Scientist: The design is an antibody Fv, and its target is a B5 domain-containing protein with this sequence: MHKLPSITPQKVIRILERKGFVVDRAKGSHRIYYHSKGGRRVVIPYHRKDLPKGTLMEILKQASIDKEELVKLL

The starting design is: VH: EVQLVQSGAEVKKPGSSVKVSCKASGGSFSDVEISWVRQAPGQGLEWMGGIDTDDGTANYAQKFQGRVTITADESTSTAYMELSSLRSEDTAVYYCARDAIYKNSPPIWGQGTLVTVSS VL: NFMLTQPHSVSESPGKTVTISCTRSSGDSYIRAVYWYQQRPGSAPTTVIYRNSKRASGVPDRFSGSIDSSSNSASLTISGLKTEDEADYYCQSYDISTNTWVFGGGTKLTVL

Predicted complex (target, then binder):
Amino acid sequence: MHKLPSITPQKVIRILERKGFVVDRAKGSHRIYYHSKGGRRVVIPYHRKDLPKGTLMEILKQASIDKEELVKLL
Amino acid sequence: EVQLVQSGAEVKKPGSSVKVSCKASGGSFSDVEISWVRQAPGQGLEWMGGIDTDDGTANYAQKFQGRVTITADESTSTAYMELSSLRSEDTAVYYCARDAIYKNSPPIWGQGTLVTVSS
Amino acid sequence: NFMLTQPHSVSESPGKTVTISCTRSSGDSYIRAVYWYQQRPGSAPTTVIYRNSKRASGVPDRFSGSIDSSSNSASLTISGLKTEDEADYYCQSYDISTNTWVFGGGTKLTVL
Repeated sequence: MHKLPSITPQKVIRILERKGFVVDRAKGSHRIYYHSKGGRRVVIPYHRKDLPKGTLMEILKQASIDKEELVKLL
Repeated sequence: EVQLVQSGAEVKKPGSSVKVSCKASGGSFSDVEISWVRQAPGQGLEWMGGIDTDDGTANYAQKFQGRVTITADESTSTAYMELSSLRSEDTAVYYCARDAIYKNSPPIWGQGTLVTVSS
Repeated sequence: NFMLTQPHSVSESPGKTVTISCTRSSGDSYIRAVYWYQQRPGSAPTTVIYRNSKRASGVPDRFSGSIDSSSNSASLTISGLKTEDEADYYCQSYDISTNTWVFGGGTKLTVL
């Protein structure tokens, strides 16, 4: 319950899309997402490996998604 | 408020080059994308290319690859577009547009620069 | 890459509502990150809608933008039409695979 899962950027992107985030553009190895209503910005690495836990925490903070919500949406 | 001011109109002969400037005032030139868009008389908007001022990377539409060079000078907050080997079909108004990649703000546009290519 | 298709022209009376469509050709992804530009005759374009539905500063509430994933289209809706709204309107999105801008062909709005 309190541990972050090991998760790929692609799975996080699916969650972001369900939460109303839309890709705006690519920048290097990253993609920039904005929430369609509130304009909240999320920057996410685009690769196939599991995200480092610190990186995942930062993405969740940017998206305003807590750990419990993440687990429910997996 | 950021404003983009472009250089003045130019009359050019076929085969020559033109270099149009786009100066930002009232805002930073860091962490933005500067795009160049042209519009021939009576035609729609055509993207030529752009530059990411964060890392200096330029990207070009395939149609203009090899003829266009886009650069930026952060110290003067100015972007440049140079189009070489001019033809009559290059007669157009050339616009710059600034997009603050990391901010929740709309793109802003320069006033346009008329380039006339005639013999 | 993909194309964005707009009607060539639309017209409507003052006080009425008009919708301008922007349809993405089929490809590897759905329409997203749509921007709308207004260009009055003899003037530079100005941004009216960015990121699908956000109004630029100073743009009246009667302008709105939306996305319909099922039809792979975006829409610019202008209610309470005024004669000052007569302009060309362009949609634009990004081709992420090439990091390029894609414009629609433009729509001439006439207010009769």

How does it sit on the target?

Colleague: The structures are computed, and every effect on binding comes from calculation rather than experiment. Numbering runs sequentially along each chain, not by an antibody scheme.

The Fv lies across the target's strands. Heavy-chain E33 and D99 form salt bridges with target R25, and heavy-chain D52 and D54 with target K27. Heavy-chain I101 and Y102 rest against target I32. Light-chain A33, Y35 and R51 surround target D24, while light-chain Y94 and I96 meet target R25.

Scientist: Heavy-chain N104, in CDR-H3, has no steady contact with the target. Does N104→Q leave the predicted affinity intact?

Colleague: Predicted affinity actually increases, and this becomes the running best. The glutamine lies against target G39 and hydrogen bonds to its backbone. Its extra methylene probably helps it reach that loop.

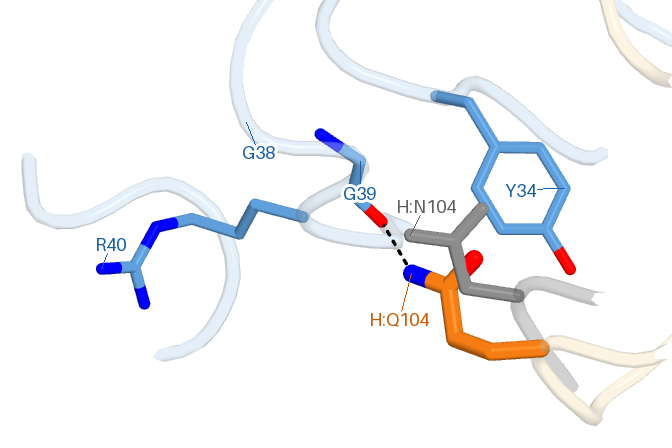
Heavy-chain N104→Q, with the old side chain gray, the new one orange, and target Y34, G38, G39 and R40 blue. These views use one predicted model apiece and draw its polar contacts as dashes; some don't hold up in repeat predictions, and the text doesn't count them.

Scientist: In the same CDR, heavy-chain D99 pairs with target R25, while heavy-chain I101 leans on that arginine and makes a backbone hydrogen bond to target Y34. Is the D99→L + I101→T variant a stronger binder?

Colleague: No, it is predicted to be far weaker, and is set aside. It cannot be placed reliably on the target, so there are no new contacts to interpret. Losing a charge pair and some hydrophobic surface may matter, but neither mutation can be blamed alone.

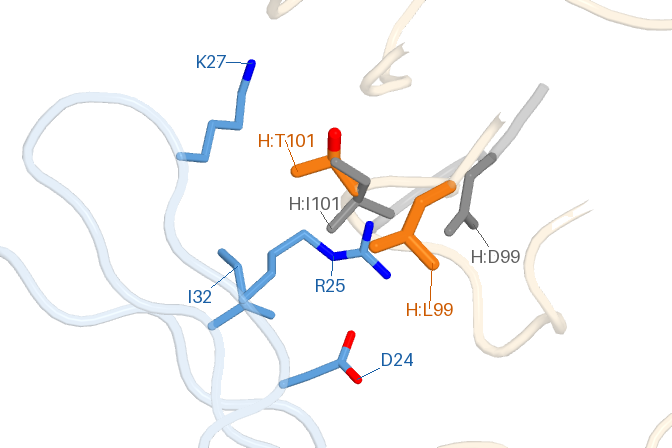
Heavy-chain D99→L + I101→T, with target D24, R25, K27 and I32.

Scientist: Light-chain I31 in CDR-L1 and K54 in CDR-L2 both lack a regular partner. Does I31→V + K54→N impair binding?

Colleague: No, it improves predicted binding, and both mutations join the running best. The valine settles against target V22, and the asparagine grazes target G38 and G39. Shorter side chains may let these loops sit closer, though their contributions are not separated.

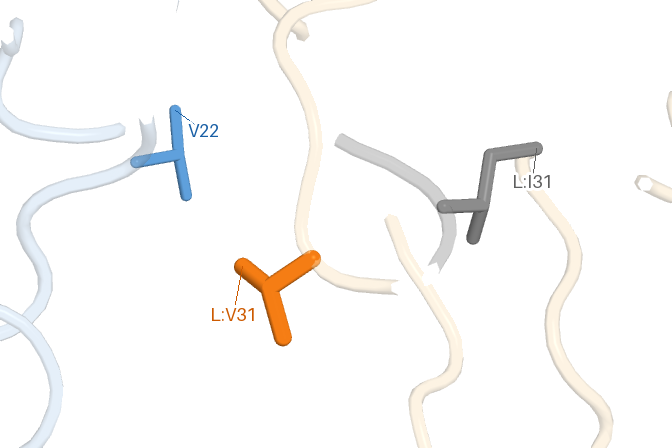
Light-chain I31→V beside target V22, with the old binder laid onto the new pose.

Scientist: Heavy-chain D99 still has its salt bridge to target R25. If we introduced D99→Y, should we expect the binder to improve?

Colleague: Yes, improvement is expected, making this the running best. The tyrosine only brushes target R25, and light-chain Y35 loses a hydrogen bond to that arginine. However, heavy-chain Y102 gains contact with target V43 and a backbone hydrogen bond to target Y34, which heavy-chain Q104 now touches too. The benefit may come from how the rest of CDR-H3 settles.

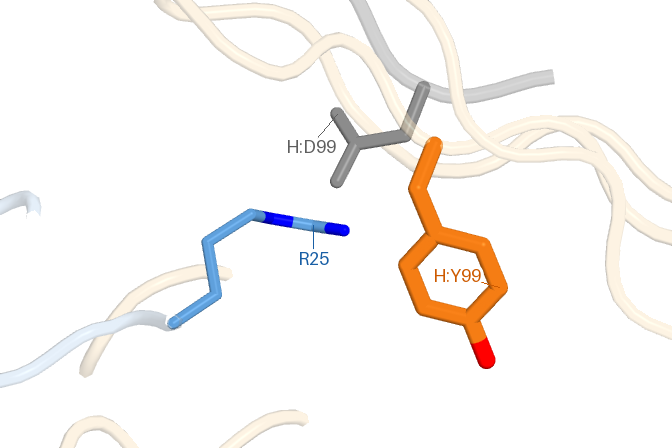
Heavy-chain D99→Y beside target R25.

Scientist: Heavy-chain I101 now rests against target R25 and K27, with its backbone bonded to target Y34. Does I101→Q leave affinity intact?

Colleague: No, predicted affinity drops sharply, so isoleucine stays. Glutamine keeps the backbone bond but loses the packing, and neighboring heavy-chain Y102 loses contact with target I32. Arginine and lysine have long hydrocarbon stems, which probably suit a branched hydrophobic partner better than a polar amide.

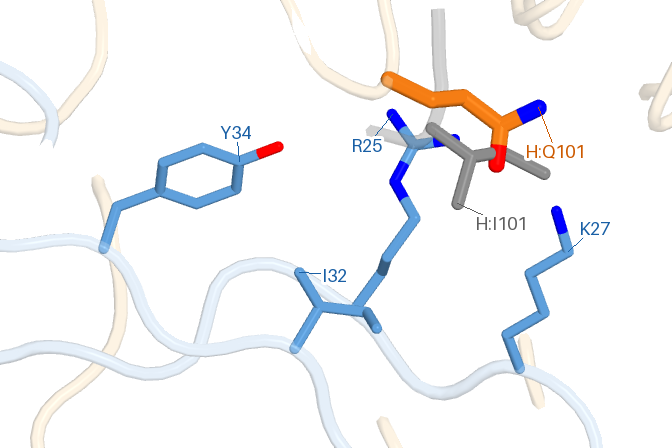
Heavy-chain I101→Q among target R25, K27, I32 and Y34.

Scientist: Heavy-chain Q104 touches target Y34 and G39, and light-chain N99, in CDR-L3, skims target A26. Is heavy-chain Q104→N + light-chain N99→K a stronger binder?

Colleague: No, it is predicted to bind about as well, and neither mutation is kept. The asparagine still reaches target G39, and the lysine lies against target A26. The mutations may offset each other, or glutamine's length may matter less in this background.

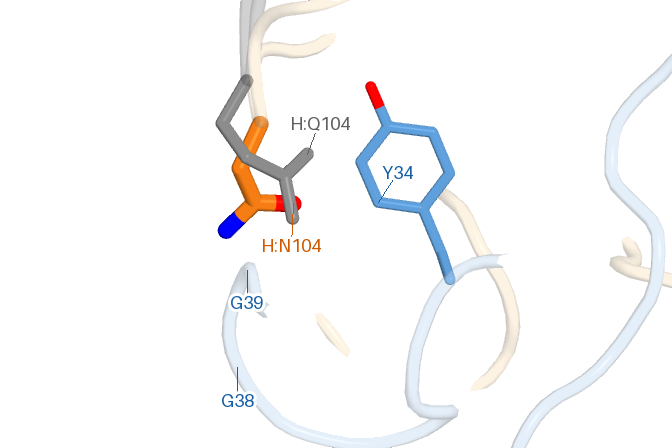
Heavy-chain Q104→N near target Y34, G38 and G39.

Scientist: Light-chain I96, also in CDR-L3, sits against target R25, A26 and R31. Does I96→A impair binding?

Colleague: Yes, modelled binding is impaired, and the running best stands. Alanine makes a backbone hydrogen bond to target R31 but gives up the side-chain packing. A methyl group seems too small to cover this patch.

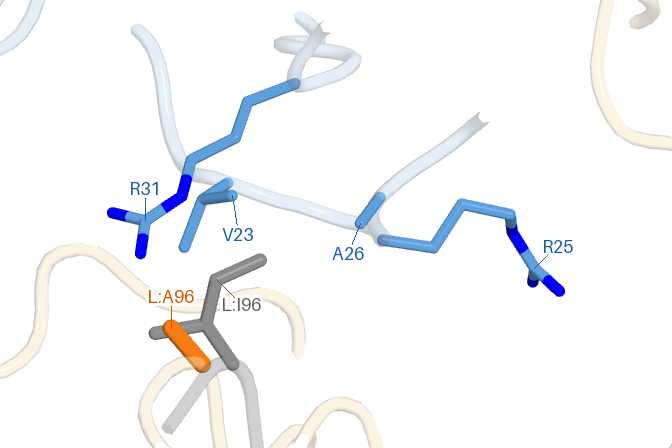
Light-chain I96→A with target V23, R25, A26 and R31.

Scientist: Heavy-chain E33, in CDR-H1, forms a salt bridge with target R25. If we introduced E33→H, should we expect an improvement?

Colleague: No, expect a decline, so glutamate stays. Histidine makes only glancing contact with target R25. Being mostly neutral, it probably cannot replace the negative charge facing that arginine, even though heavy-chain D55 gains a salt bridge to target K27.

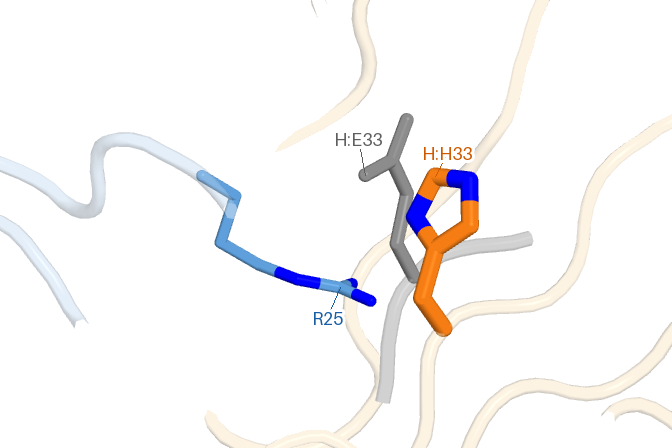
Heavy-chain E33→H beside target R25.

Scientist: Heavy-chain Y99 just reaches target R25, and light-chain S53, in CDR-L2, hydrogen bonds to the backbone of target S36. Does heavy-chain Y99→W + light-chain S53→D leave affinity intact?

Colleague: Yes, computed affinity is intact, though the pair is not carried forward. Tryptophan finds no lasting partner, while aspartate touches target K37 and bonds to the backbone of target G38. The light chain seems to exchange one hold on this loop for a comparable one.

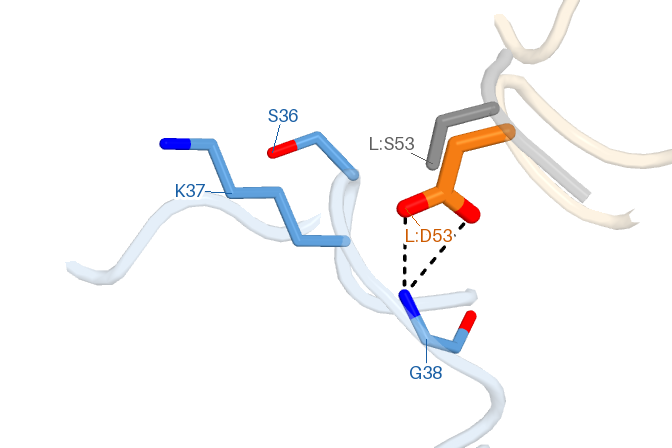
Light-chain S53→D alongside target S36, K37 and G38.

Scientist: Back at heavy-chain Q104, which lies against target Y34 and G39, is the Q104→M variant a stronger binder?

Colleague: No, predicted binding is about the same, and glutamine remains. Methionine covers the same target residues, suggesting that a side chain of similar length can serve here without an amide.

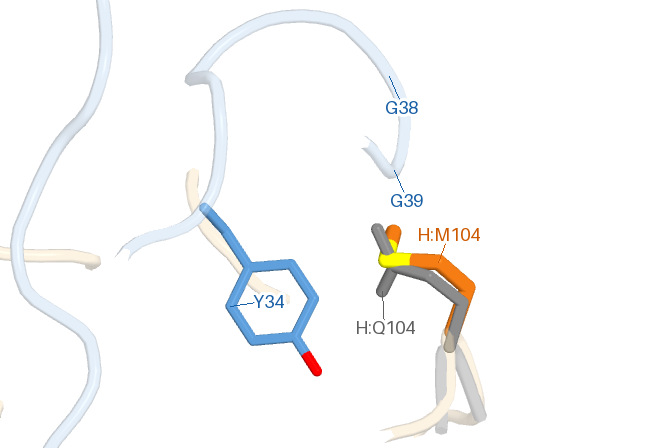
Heavy-chain Q104→M near target Y34, G38 and G39.

Scientist: Light-chain Y30, in CDR-L1, leans on target R31 and hydrogen bonds to it. Does Y30→F impair binding?

Colleague: No, binding is predicted to hold level, leaving the running best unchanged. Phenylalanine lacks the hydroxyl and makes no consistent contact, while light-chain V31 shifts from target V22 to E17. The tyrosine's bond probably adds little, as is common where water can substitute.

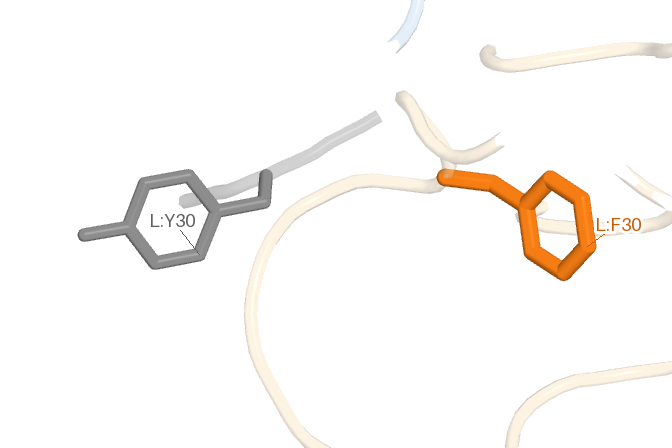
Light-chain Y30→F, with the old binder laid onto the new pose and no target residue close enough to draw.

Scientist: Light-chain A33, in CDR-L1, touches target D24 and shares a backbone-to-backbone hydrogen bond with target V23. If we introduced A33→Y, should we expect the binder to improve?

Colleague: No, expect a large decline, so alanine stays. Tyrosine reaches target V22, D24 and Y34, but the backbone pairing disappears, and heavy-chain I101, Y102 and Q104 each lose a contact. The ring may prop the surfaces apart where alanine allows a close approach.

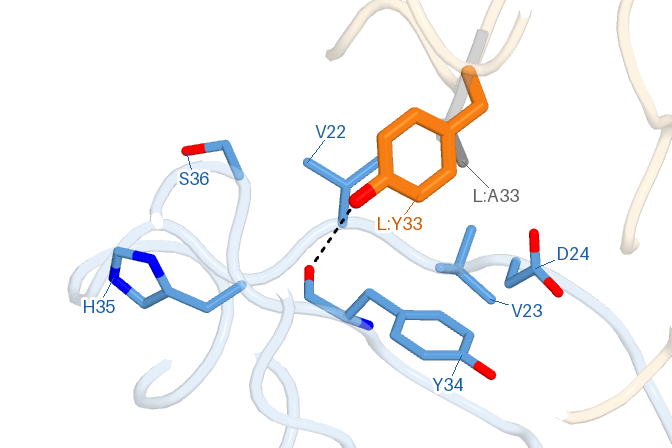
Light-chain A33→Y among target V22, V23, D24 and Y34.

Scientist: Return to light-chain Y30 and its contact with target R31. Does Y30→L leave affinity intact?

Colleague: Yes, predicted affinity is essentially unchanged, and the running best keeps tyrosine. Leucine lets go of target R31 and only grazes target E17. Together with phenylalanine, this suggests that neither the hydroxyl nor the ring is essential.

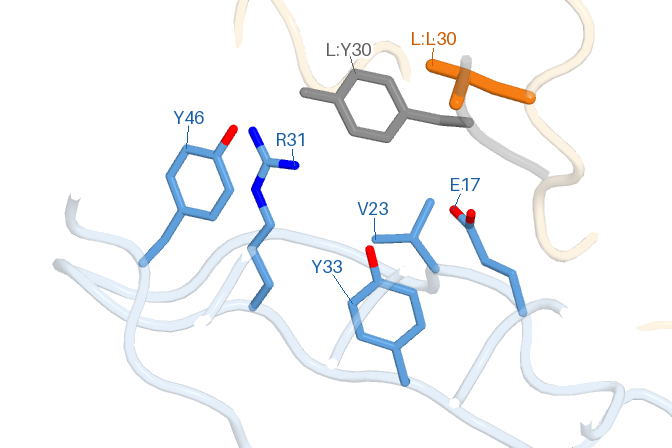
Light-chain Y30→L with target E17, V23, R31, Y33 and Y46.

Scientist: Light-chain V31 touches target V22 and pairs backbones with target V23. In the same CDR, light-chain Y35 hydrogen bonds to target D24. Is V31→I + Y35→M a stronger binder?

Colleague: No, it is a much weaker binder in the prediction, and is dropped. Neither new residue holds a contact, the Fv shifts on the target, and heavy-chain E33 loses its salt bridge to target R25. Isoleucine's extra bulk, the missing tyrosine, or both could be responsible.

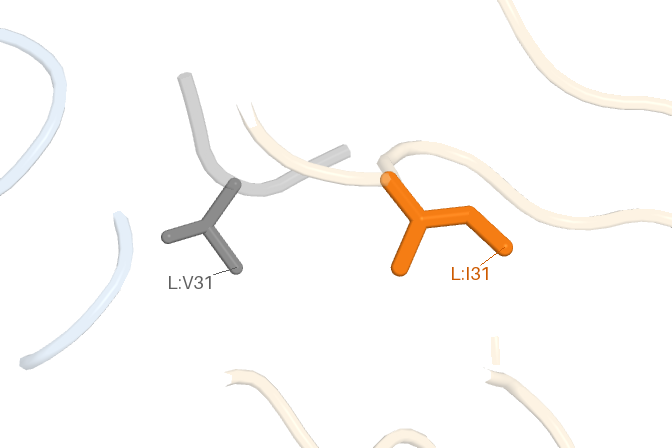
Light-chain V31→I, with the old binder overlaid on the new pose and no target residue near enough to draw.

Scientist: Light-chain S29, in CDR-L1, brushes target E17, and light-chain A33 sits against target V23 and D24. Does S29→H + A33→L impair binding?

Colleague: Yes, predicted binding suffers, and neither is kept. Histidine has no stable partner. Leucine contacts target V22, D24 and Y34, but light-chain positions 31 and 33 both lose their backbone bonds to target V23. The resemblance to A33→Y suggests crowding, although the histidine may contribute.

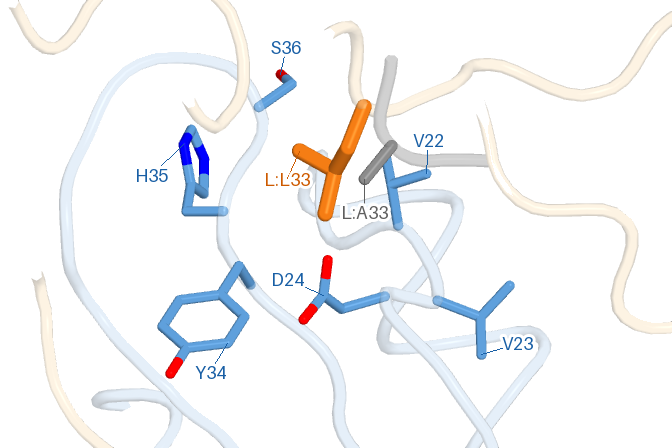
Light-chain A33→L among target V22, V23, D24 and Y34.

Scientist: Take light-chain V31, against target V22 and V23, and light-chain Y35, bonded to target D24. If we introduced V31→T + Y35→F, should we expect an improvement?

Colleague: No, a decline is expected, so the running best stands. Threonine keeps the backbone pairing but loses target V22, and phenylalanine cannot hydrogen bond to target D24. With the shapes so similar, altered polarity is the likely cause, at either position or both.

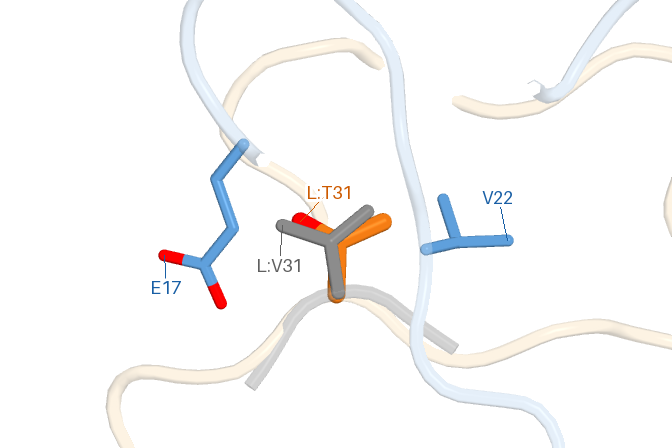
Light-chain V31→T near target E17 and V22.

Scientist: Light-chain R51, in CDR-L2, lies against target D24 and Y34, with a salt bridge to the first and a hydrogen bond to the second. Does R51→F leave affinity intact?

Colleague: No, computed affinity drops, and arginine stays. Phenylalanine touches both residues and target V22, but makes neither polar interaction. Nonpolar contact apparently cannot compensate for depriving the aspartate of its positive partner.

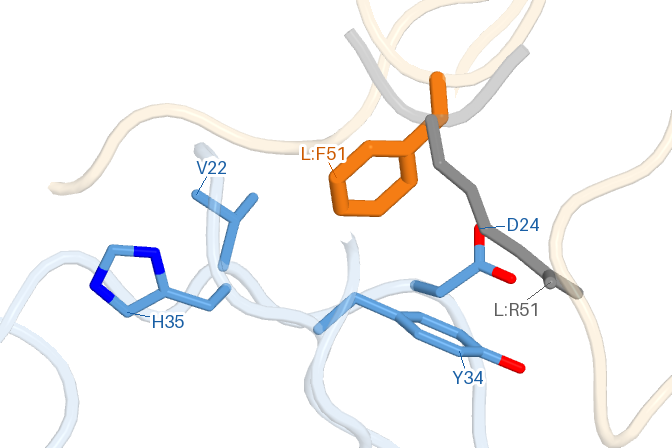
Light-chain R51→F with target V22, D24, Y34 and H35.

Scientist: Heavy-chain Q104 meets target Y34 and G39, and light-chain I96 meets target R25, A26 and R31. Is heavy-chain Q104→H + light-chain I96→L a stronger binder?

Colleague: Yes, it is predicted to be stronger, and becomes the running best. Histidine lies along target G38 and G39 and hydrogen bonds to the G38 backbone, as light-chain N54 now does too. Leucine rests against target V23 and R31. A firmer hold on the glycine loop, a better hydrophobic fit, or both may explain the gain.

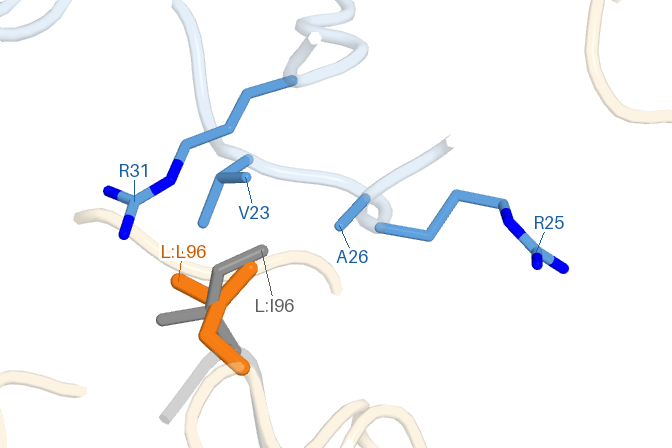
Light-chain I96→L with target V23, R25, A26 and R31.

Scientist: Which design is best overall?

Colleague: That one, with predicted binding far better than the start and a confidently modelled interface. It carries heavy-chain D99→Y + N104→H and light-chain I31→V + K54→N + I96→L, giving: VH: EVQLVQSGAEVKKPGSSVKVSCKASGGSFSDVEISWVRQAPGQGLEWMGGIDTDDGTANYAQKFQGRVTITADESTSTAYMELSSLRSEDTAVYYCARYAIYKHSPPIWGQGTLVTVSS VL: NFMLTQPHSVSESPGKTVTISCTRSSGDSYVRAVYWYQQRPGSAPTTVIYRNSNRASGVPDRFSGSIDSSSNSASLTISGLKTEDEADYYCQSYDLSTNTWVFGGGTKLTVL

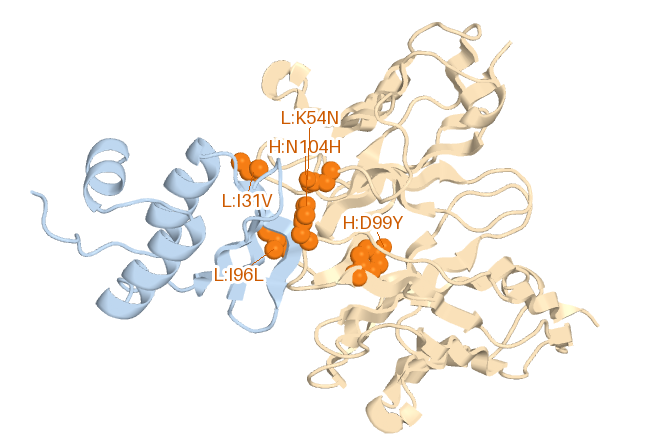
The whole final complex, with the target pale blue, the binder pale orange, and side chains that differ from the start as orange spheres.

Scientist: What does this target want from a binder?

Colleague: The predictions favor matching the charges on its strands: acidic heavy-chain E33 for target R25, and basic light-chain R51 for target D24, probably helped by the hydroxyl of light-chain Y35. Heavy-chain D52 and D54 pair with target K27, though no mutation tests them. Not every salt bridge is needed, since heavy-chain 99 does better as tyrosine than as aspartate.

They also favor substantial aliphatic side chains at heavy-chain 101 and light-chain 96, with the untested heavy-chain Y102 covering target I32, R41 and V43. Light-chain 33 is best kept small, and valine suits light-chain 31, so that both backbones can pair with target V23. Heavy-chain 104 accepts several side chains that reach the target's glycine loop, with histidine in the best design, and light-chain 30 is tolerant.

The changes to avoid are bulk at light-chain 33, a polar residue at heavy-chain 101, trimming light-chain 96, and removing the charge of heavy-chain E33 or light-chain R51.